Researcher: The target is an Activator of Hsp90 ATPase homologue 1/2-like C-terminal domain-containing protein from Micrococcales: MTDLGYDIERTFDAPRDLVWKMWTDPQHFSYWWGGTAVDVPLESITFDVRPGGVWNAQMVGEGWSINWVGEFWEVDEPEKLVIAFTDDASNPARDTFTVVLTEHGDGTHMLLQQRGGNLTAEQYEQAREGTASFMDAMAERLAEVQTS

The starting design is a 71-residue minibinder: MRRSRRRRRRRRRIRRLKRKAFRLAVPIMRRNGDSTMIFGYLIMFIENMDPDDLEKILEALEKMLEEIEER

Predicted structure:
Amino acid sequence: MTDLGYDIERTFDAPRDLVWKMWTDPQHFSYWWGGTAVDVPLESITFDVRPGGVWNAQMVGEGWSINWVGEFWEVDEPEKLVIAFTDDASNPARDTFTVVLTEHGDGTHMLLQQRGGNLTAEQYEQAREGTASFMDAMAERLAEVQTS
Amino acid sequence: MRRSRRRRRRRRRIRRLKRKAFRLAVPIMRRNGDSTMIFGYLIMFIENMDPDDLEKILEALEKMLEEIEER
């Protein structure tokens, strides 16, 4: 029995500590998570970045909101992050994000895994494509921060 | 200049289509969904959708929401 999910591998032209901040600093996370049509208000983000710490954020649109709630399970800065999360706090089931960062020349290779089996394989593939598009926004933020 | 203006108009149109799709889809999922992670999936699905497909899906979403509201 295997947990269904997806993997994304991507190289960023940025050092690991900056890519780490894209996942752990609310000001950066709010920029890229959710893409172009969804707002993630900075004031909605609570990250207590330590094992057992709270991971909360909202996605907000016209007439709707989704509360992401979760917990950091592993925090091995700047190398590995594991987050357990859900979009429905009333349901005990969780998926995990596992983020592994390794040096790649002057840049960073990221392996992102989502696991949990709460979606079908087809839904995970569609989620992979959407999450990959969020990574374009992350790359834009990384470039912006480095050219300031 | 003309290319830059066209790109800005296209991006604004795509953003409006996505916002409309989310406005329609989230209530549908809340009424029908017992599944964990389904809202996160929906966000990612719509965000990655080609704009031509988005227009097709909007019509379907409107029909689904109308059907649910009549129940």
């Amino acid at each position: 029995m295997t947990d269904l999910g997806y993997d994304i591998e991507r190289t960023f032209d940025a050092p690991r500590d900056l890519v780490w901040k894209m996942w752990t600093d609310p000001q950066h996370f709010s920029y890229w998570w959710g893409g172009t049509a969804v707002d993630v208000p900075l004031e909605s983000i609570t990250f207590d970045v330590r094992p057992g710490g709270v991971w909360n954020a909202q996605m907000v649109g016209e007439g709707w909101s989704i509360n992401w709630v979760g917990e950091f399970w592993e925090v091995d800065e700047p190398e590995k992050l594991v987050i357990a999360f859900t979009d429905d706090a009333s349901n005990p089931a969780r998926d995990t994000f596992t983020v592994v960062l390794t040096e790649h020349g002057d840049g960073t290779h990221m392996l992102l895994q989502q696991r949990g089996g709460n979606l079908t394989a087809e839904q995970y593939e569609q989620a992979r494509e959407g999450t990959a598009s969020f990574m374009d926004a992350m790359a834009e933020r990384l470039a912006e921060v480095q050219t300031s | 200049m003309r290319r830059s203006r066209r790109r800005r108009r296209r991006r604004r149109r795509i953003r409006r289509l996505k916002r409309k799709a989310f406005r329609l889809a989230v209530p549908i999922m809340r009424r029908n969904g017992d599944s964990t992670m389904i809202f996160g999936y929906l966000i990612m699905f719509i965000e990655n959708m080609d704009p031509d497909d988005l227009e097709k899906i909007l019509e379907a979403l409107e029909k689904m929401l109308e059907e649910i509201e009549e129940r």

Where do they meet?

Modeller: Binder helix 1 runs along target Ala37, Glu62 and Trp64. Helix 2 covers a hydrophobic patch including target Met59, Ile66, Trp68, Phe85 and Phe134, and its backbone hydrogen-bonds to target Asp87. All structures and outcomes here are computed, and none is experimentally confirmed.

Researcher: Binder Arg23 touches target Glu62, and binder Asn48 hydrogen-bonds to target Glu129. How do Arg23→Leu and Asn48→Ser affect predicted binding?

Modeller: Decline. The variant cannot be placed reliably, so its contacts are unknown. Serine may be too short to reach Glu129, but either substitution could be responsible. The start remains the working design.

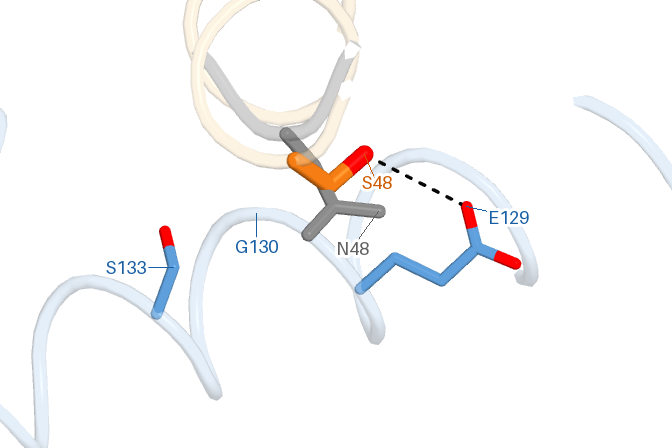
Binder Asn48→Ser, with the old side chain gray, the new one orange, and target Glu129, Gly130 and Ser133 blue. These views use one predicted model apiece and draw its polar contacts as dashes; the text goes by what most predictions agree on, which may be fewer bonds.

Researcher: What's the verdict on Lys18→Arg, Tyr41→Asn and Glu47→Val? Binder Lys18 touches target Ala37, while Tyr41 and Glu47 hydrogen-bond to target Gln126 and Thr36, respectively.

Modeller: Unfavorable: weaker predicted binding. No dependable arrangement emerges. Losing tyrosine's ring and glutamate's hydrogen bonds could both contribute.

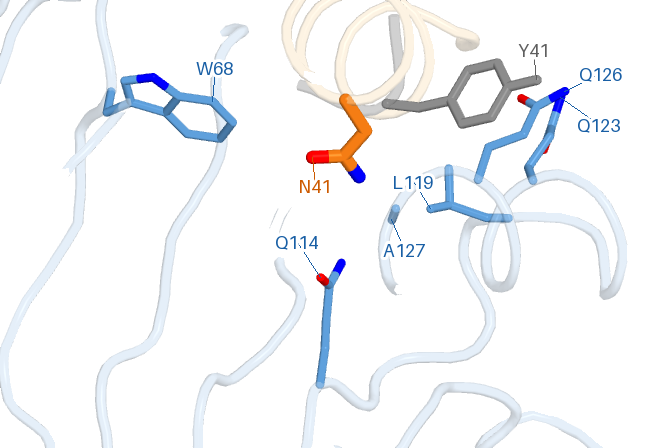
Binder Tyr41→Asn near target Leu119, Gln123 and Gln126.

Researcher: Binder Arg7 has no steady contact, and Phe22 lies against target Ala37, Val38 and Trp64. Before I order Arg7→Glu with Phe22→Leu, do they hurt binding?

Modeller: No, they are predicted to help greatly, and this becomes the working design. Leu22 keeps the Trp64 contact, while binder Arg15 and Arg19 gain salt bridges to target Asp39 and Glu62, respectively. The smaller leucine may let helix 1 settle better, or Glu7 may ease repulsion within that arginine-rich helix.

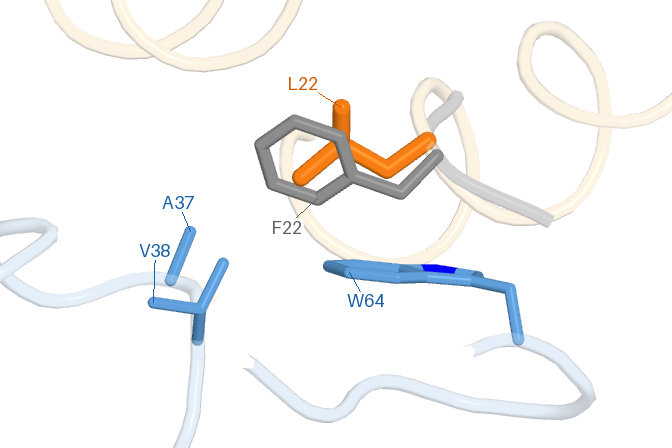
Binder Phe22→Leu beside target Ala37, Val38 and Trp64.

Researcher: Binder Ile43 contacts target Met59, Trp64 and Ile66; binder Met44 contacts target Ala127 and Phe134. Does Ile43→Val with Met44→Asp outperform the working design?

Modeller: No, it is predicted to underperform. The binder shifts, leaving Val43 against target Val38 and Asp44 against target Ser133. A shorter side chain and a new charge probably suit this hydrophobic patch poorly.

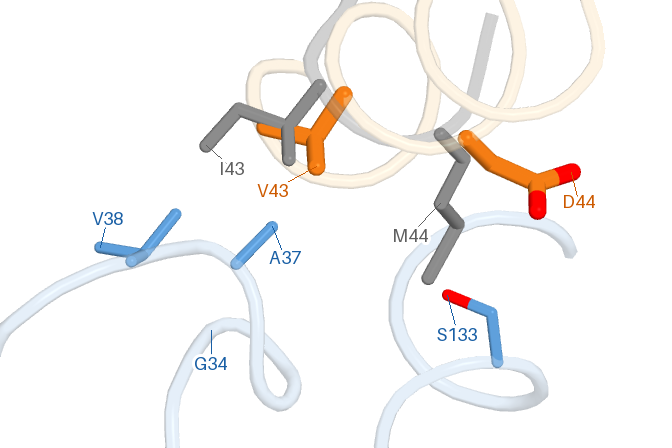
Binder Ile43→Val and Met44→Asp near target Val38 and Ser133, with the old binder overlaid on the new pose.

Researcher: Do Arg23→Tyr, Phe39→Leu and Glu47→Asn disrupt association? Arg23 forms a salt bridge with target Glu62, Phe39 touches target Ile66 and Asp87, and Glu47 meets target Ser133 and Phe134.

Modeller: No, predicted association is about the same, so the working design stays. Tyr23 still touches Glu62 and Leu39 keeps Ile66. The salt bridges to Glu62 disappear, perhaps offset by Asn47 hydrogen-bonding to Ser133 and the backbone of target Thr36.

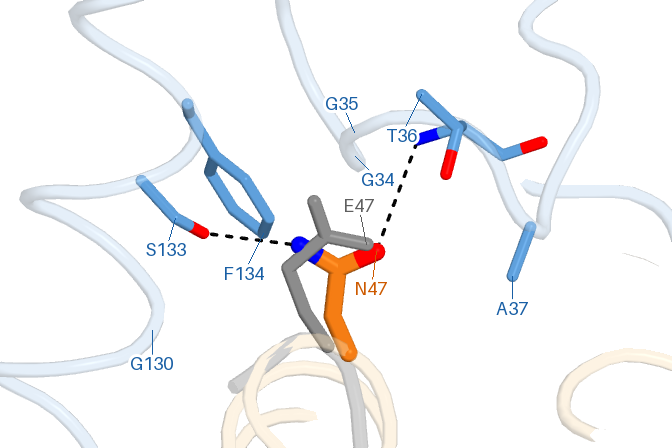
Binder Glu47→Asn near target Thr36, Ser133 and Phe134.

Researcher: Binder Arg19 pairs with target Asp39 and Glu62 and hydrogen-bonds to target Ala37's backbone; binder Val26 touches target Trp64. What do Arg19→Leu and Val26→Thr do?

Modeller: They weaken predicted binding sharply, leaving the placement uncertain. Leucine cannot form salt bridges, and threonine brings a hydroxyl to a nonpolar contact, so both are suspects.

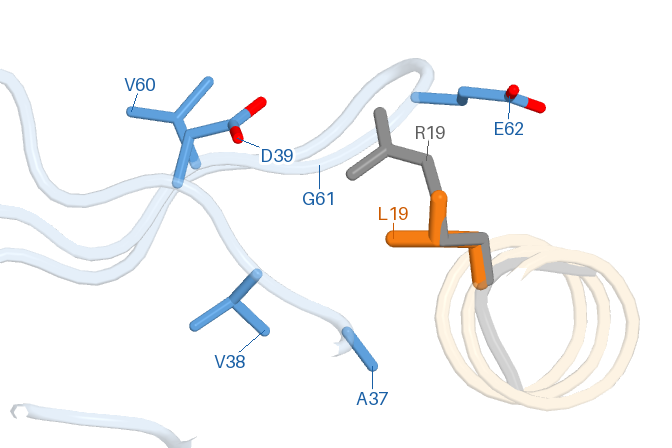
Binder Arg19→Leu near target Ala37, Asp39 and Glu62, with the variant overlaid on the earlier pose.

Researcher: Binder Thr36 hydrogen-bonds to target Asn91, and binder Glu47 rests against target Ser133 and Phe134. Briefly, what follows from Thr36→Ile with Glu47→Arg?

Modeller: A steep predicted decline. There is no trustworthy complex to inspect, though the charge reversal or the bulkier branched residue at 36 might interfere.

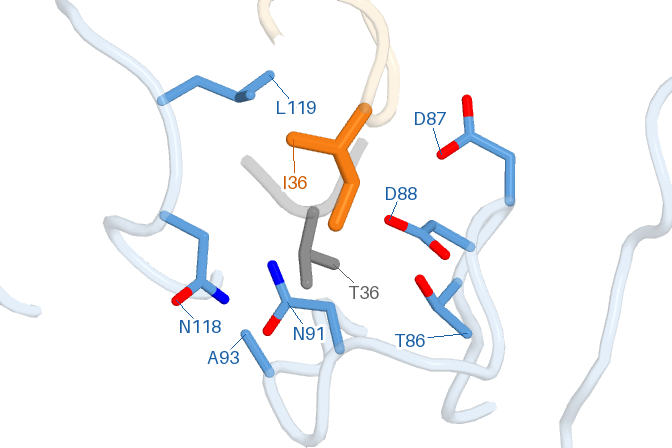
Binder Thr36→Ile near target Asn91, Ala93 and Asn118.

Researcher: Binder Met37 nestles among target Trp68, Phe85 and Leu119, and binder Met44 meets target Ala127 and Phe134. What's the verdict on Met37→Leu with Met44→Phe?

Modeller: Unfavorable: much weaker predicted binding. Leu37 keeps Phe85 but loses Trp68 and Leu119, while Phe44 adds target Trp33 and Gly130. Binder Arg15 loses its salt bridge. The rigid ring may gain local contact at the expense of the wider fit.

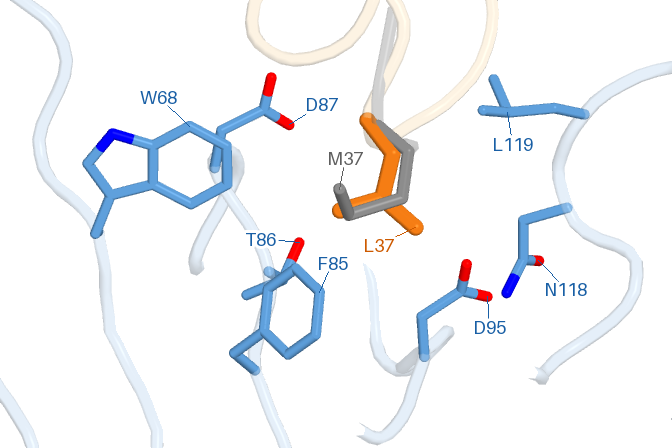
Binder Met37→Leu among target Trp68, Phe85 and Leu119.

Researcher: Would Arg30→Asn, Met37→Phe and Ile43→Met hurt, if I ordered them? Arg30 hydrogen-bonds to target Ser65's backbone, Met37 occupies the target's Trp68 and Phe85 pocket, and Ile43 touches target Met59.

Modeller: Yes, predicted binding suffers badly, and no clear binding mode remains. Asparagine may fall short of Ser65, and phenylalanine may crowd the pocket.

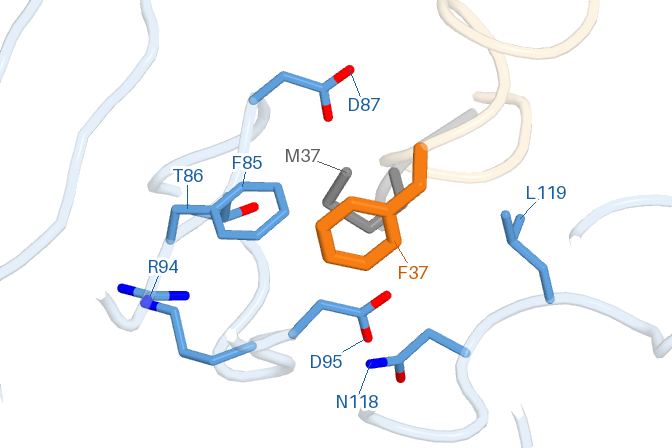
Binder Met37→Phe near target Phe85, Asp95 and Leu119.

Researcher: Arg30→Asn with Met37→Tyr alters the same backbone bond and pocket while keeping binder Ile43. Does it outperform the working design?

Modeller: No, it is predicted to do far worse, again without a reliable placement. The loss therefore doesn't require Met43, though I cannot separate the aromatic at 37 from the missing arginine.

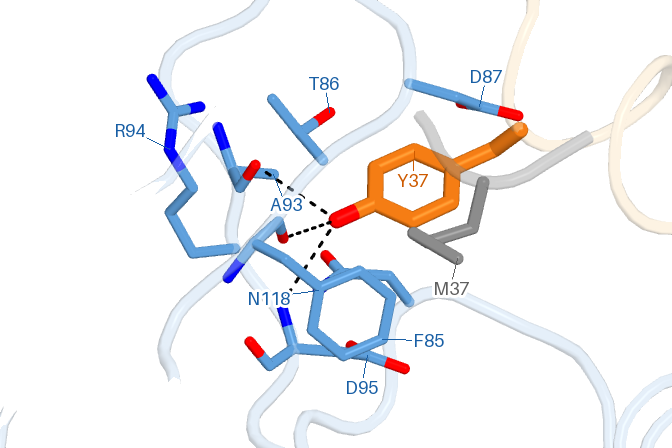
Binder Met37→Tyr near target Phe85, Asp87 and Asp95.

Researcher: Do Arg15→Lys, Leu22→Tyr and Arg30→His disrupt association? The old residues contact target Asp39, Trp64 and Ser65, respectively.

Modeller: Yes, modelled association is severely disrupted. The new contacts are uncertain, but both arginine replacements shorten hydrogen-bonding reach, and tyrosine restores bulk at 22. Any of these might unsettle helix 1.

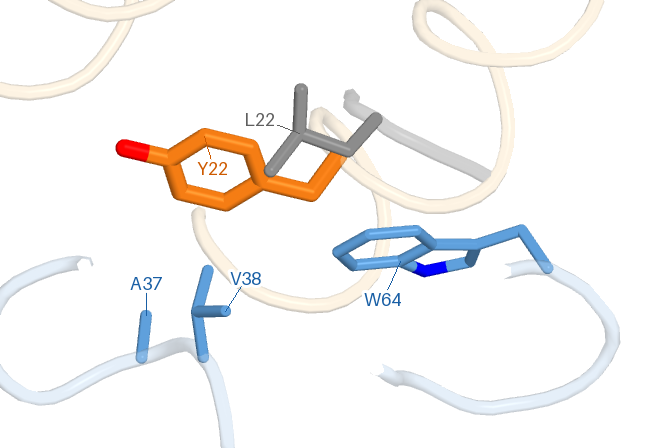
Binder Leu22→Tyr beside target Ala37, Val38 and Trp64.

Researcher: Binder Arg19 bridges target Asp39 and Glu62, and binder Ile38's backbone bonds to target Asp87. What do Arg19→Lys and Ile38→Tyr do?

Modeller: They greatly weaken predicted binding. Lys19 touches target Ala37 without either salt bridge, and Tyr38 trades Asp87 for target Gln123. Positive charge alone may not replace arginine's broad hydrogen-bonding group.

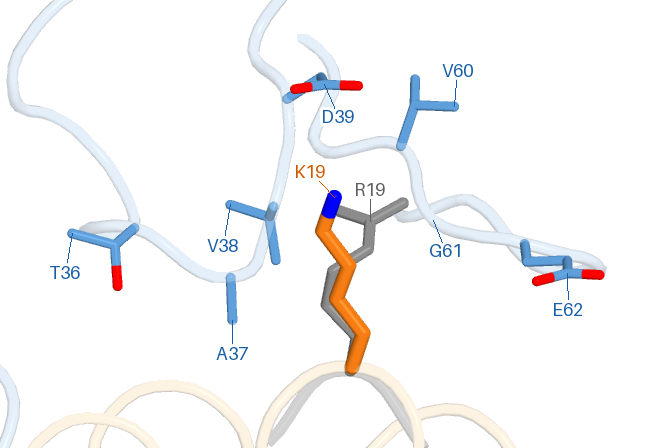
Binder Arg19→Lys near target Ala37, Asp39 and Glu62.

Researcher: Binder Met37 sits in the target's Trp68 and Phe85 pocket, and binder Phe39 touches target Ile66 and Asp87. A verdict on the prediction on Met37→Leu with Phe39→Met?

Modeller: Improvement. Both enter the working design. Leu37 contacts target Trp68, Phe85 and Leu119, Met39 keeps Ile66, and binder Glu47 gains a hydrogen bond to target Ser133. These nonaromatic side chains may seat helix 2 better. That also points toward Phe44 as the problem in the earlier Leu37 variant.

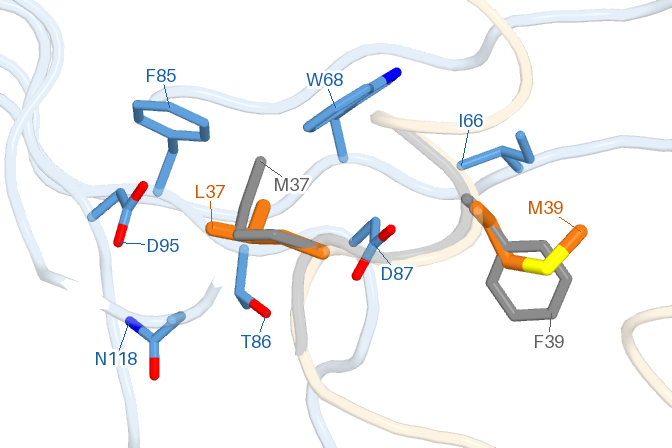
Binder Met37→Leu and Phe39→Met near target Ile66, Trp68 and Phe85.

Researcher: What's the verdict on Arg19→Lys, Thr36→Met and Met44→Phe? Arg19 holds its salt bridges, Thr36 bonds to target Asn91, and Met44 touches target Trp33, Ala127, Gly130 and Phe134.

Modeller: Unfavorable: far weaker computed binding. Lys19 loses the bridges, Met36 touches Asn91 without the bond, and Phe44 exchanges Trp33 and Gly130 for target Trp68. Lys19 and Phe44 both accompany earlier losses, making them plausible causes.

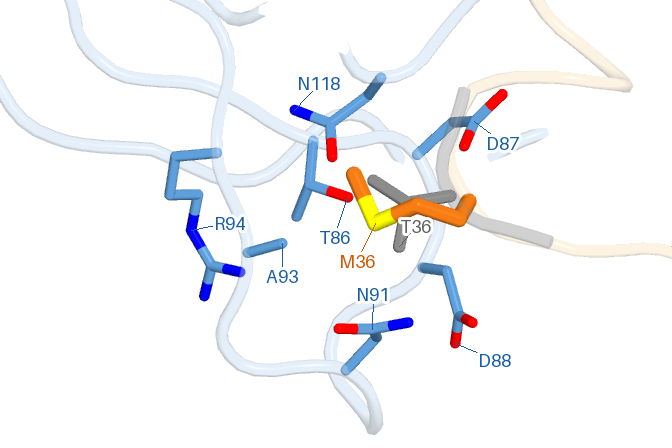
Binder Thr36→Met near target Asn91, Ala93 and Asn118.

Researcher: Before I order just Thr36→Met and Met44→Phe, at those same Asn91 and Phe134 contacts on the target, do they hurt?

Modeller: Yes, predicted binding suffers greatly even with binder Arg19 intact. Met36 adds target Asp88, Phe44 keeps only target Ala127 and Phe134, and binder Glu47 loses target Ser133. The ring may disturb the next helical turn, though its effect isn't isolated.

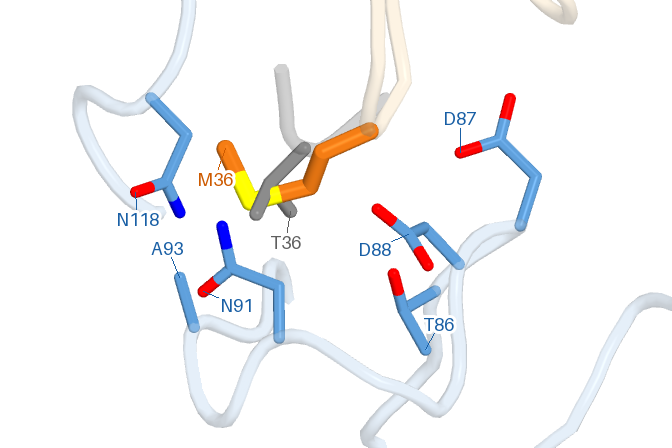
Binder Thr36→Met beside target Asp88, Asn91 and Asn118.

Researcher: Binder Arg6 has no steady contact, and Lys18 touches target Ala37. Is it fair to say Arg6→Tyr with Lys18→Ile outperforms the working design?

Modeller: No, it is predicted to underperform badly. Ile18 still touches Ala37, yet helix 2 loses hydrogen bonds to target Asn91 and Asp87. The local contacts don't explain this.

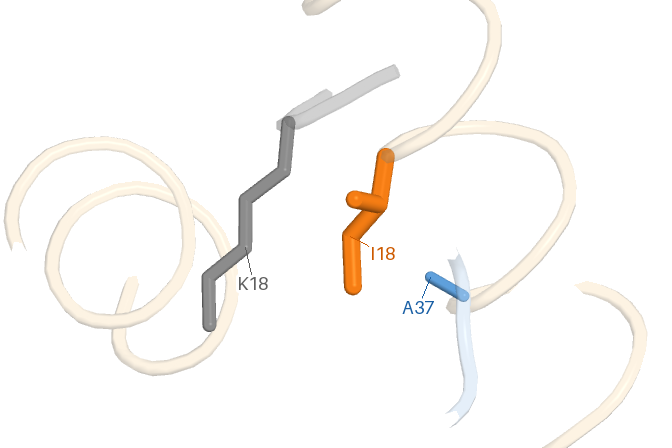
Binder Lys18→Ile beside target Ala37.

Researcher: Do Arg19→Lys and Gly40→Pro disrupt association? Arg19 pairs with target Asp39 and Glu62, and Gly40's backbone bonds to target Asp87.

Modeller: Yes, severely, according to the prediction. Lys19 only grazes the target, and Pro40 finds no steady partner. Proline lacks the amide hydrogen for that backbone bond, so both helices seem to lose polar anchors with little compensation here.

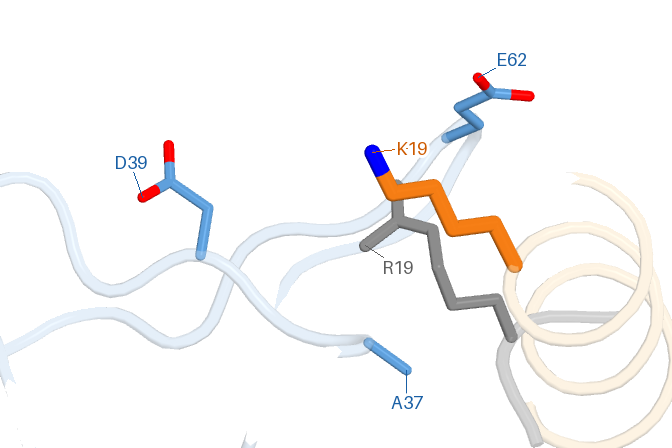
Binder Arg19→Lys with target Ala37, Asp39 and Glu62.

Researcher: Binder Ile43 contacts target Val38, Met59, Trp64 and Ile66, and binder Glu47 bonds to target Ser133. What do Ile43→Val and Glu47→Trp do?

Modeller: They sharply weaken predicted binding. Val43 retains only Trp64. Trp47 lies against target Thr36 and Ala37, while binder Lys18 and Arg19 lose Ala37. Valine probably underfills the patch, and tryptophan may displace helix 1.

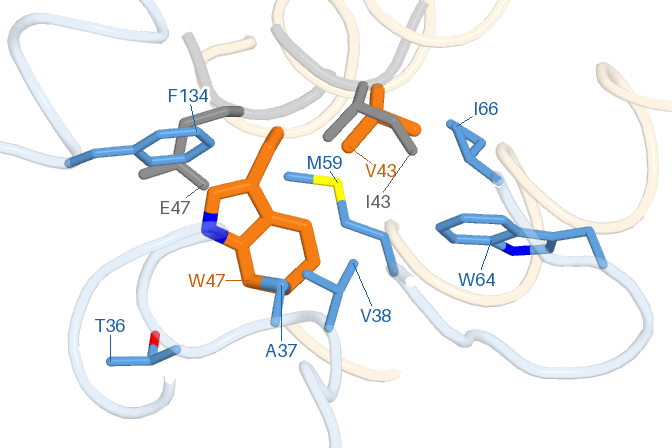
Binder Glu47→Trp and Ile43→Val near target Thr36, Ala37, Met59 and Trp64.

Researcher: Binder Thr36 bonds to target Asn91, and the backbones of binder Ile38 and Gly40 bond to target Asp87. What is predicted for Thr36→Met, Ile38→Leu and Gly40→Pro?

Modeller: Improvement. All are carried forward. The binder shifts and gives up those bonds: Met36 meets target Ile66 and Asp87, Leu38 meets target Leu119 and Gln123, and Pro40 meets target Gly130 and Phe134. New nonpolar contacts apparently compensate, which could explain why Met36 and Pro40 fare differently in this combination.

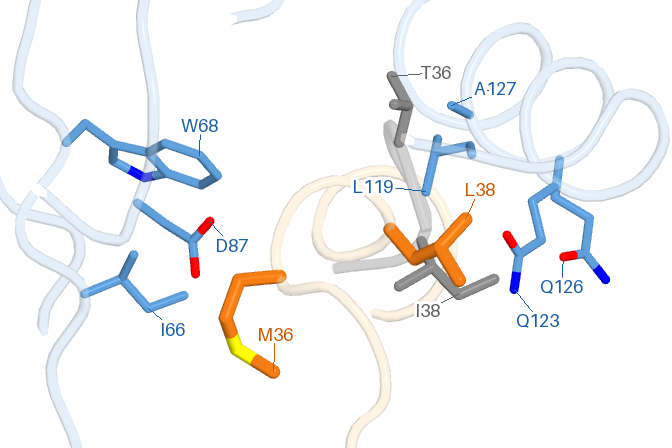
Binder Thr36→Met and Ile38→Leu near target Ile66, Asp87, Leu119 and Gln123, with the old binder overlaid on the new pose.

Researcher: Which design is best overall?

Modeller: That one, with far better predicted binding than the start. It carries Arg7→Glu, Phe22→Leu, Thr36→Met, Met37→Leu, Ile38→Leu, Phe39→Met and Gly40→Pro: MRRSRRERRRRRRIRRLKRKALRLAVPIMRRNGDSMLLMPYLIMFIENMDPDDLEKILEALEKMLEEIEER

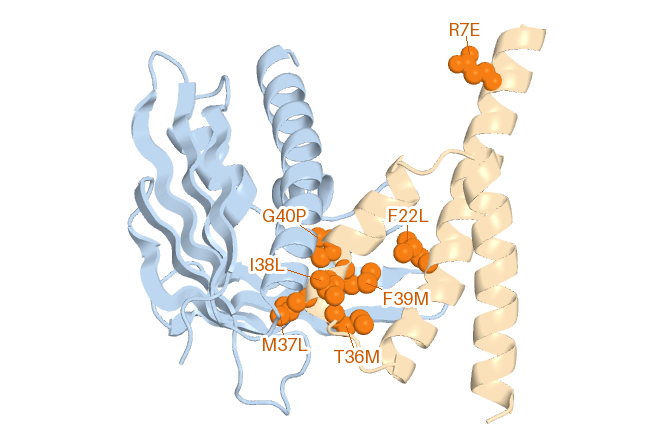
The final complex, with the target pale blue, the binder pale orange and side chains that differ from the start as orange spheres.

Researcher: So what does this target want from a binder?

Modeller: On helix 1, the predictions favor arginines at 19 and 23 beside target Glu62, another at 30 reaching target Ser65's backbone, and modest hydrophobic residues at 22 and 26 against target Trp64.

On helix 2, they favor nonaromatic hydrophobic side chains: Leu37 against target Trp68 and Phe85, Met39 against target Ile66, Ile43 against target Met59, and Met44 along target Gly130. Binder Tyr41 meets target Gln126, and position 47 suits a hydrogen-bonding residue, glutamate or asparagine, near target Thr36. Binder Met36, Leu38 and Pro40 are favored as a set, with a shifted pose.

They argue against aromatics at 37 or 44, aspartate at 44, valine at 43, and replacing Arg19 or Arg30. Every variant combines substitutions, so each of these preferences remains an inference.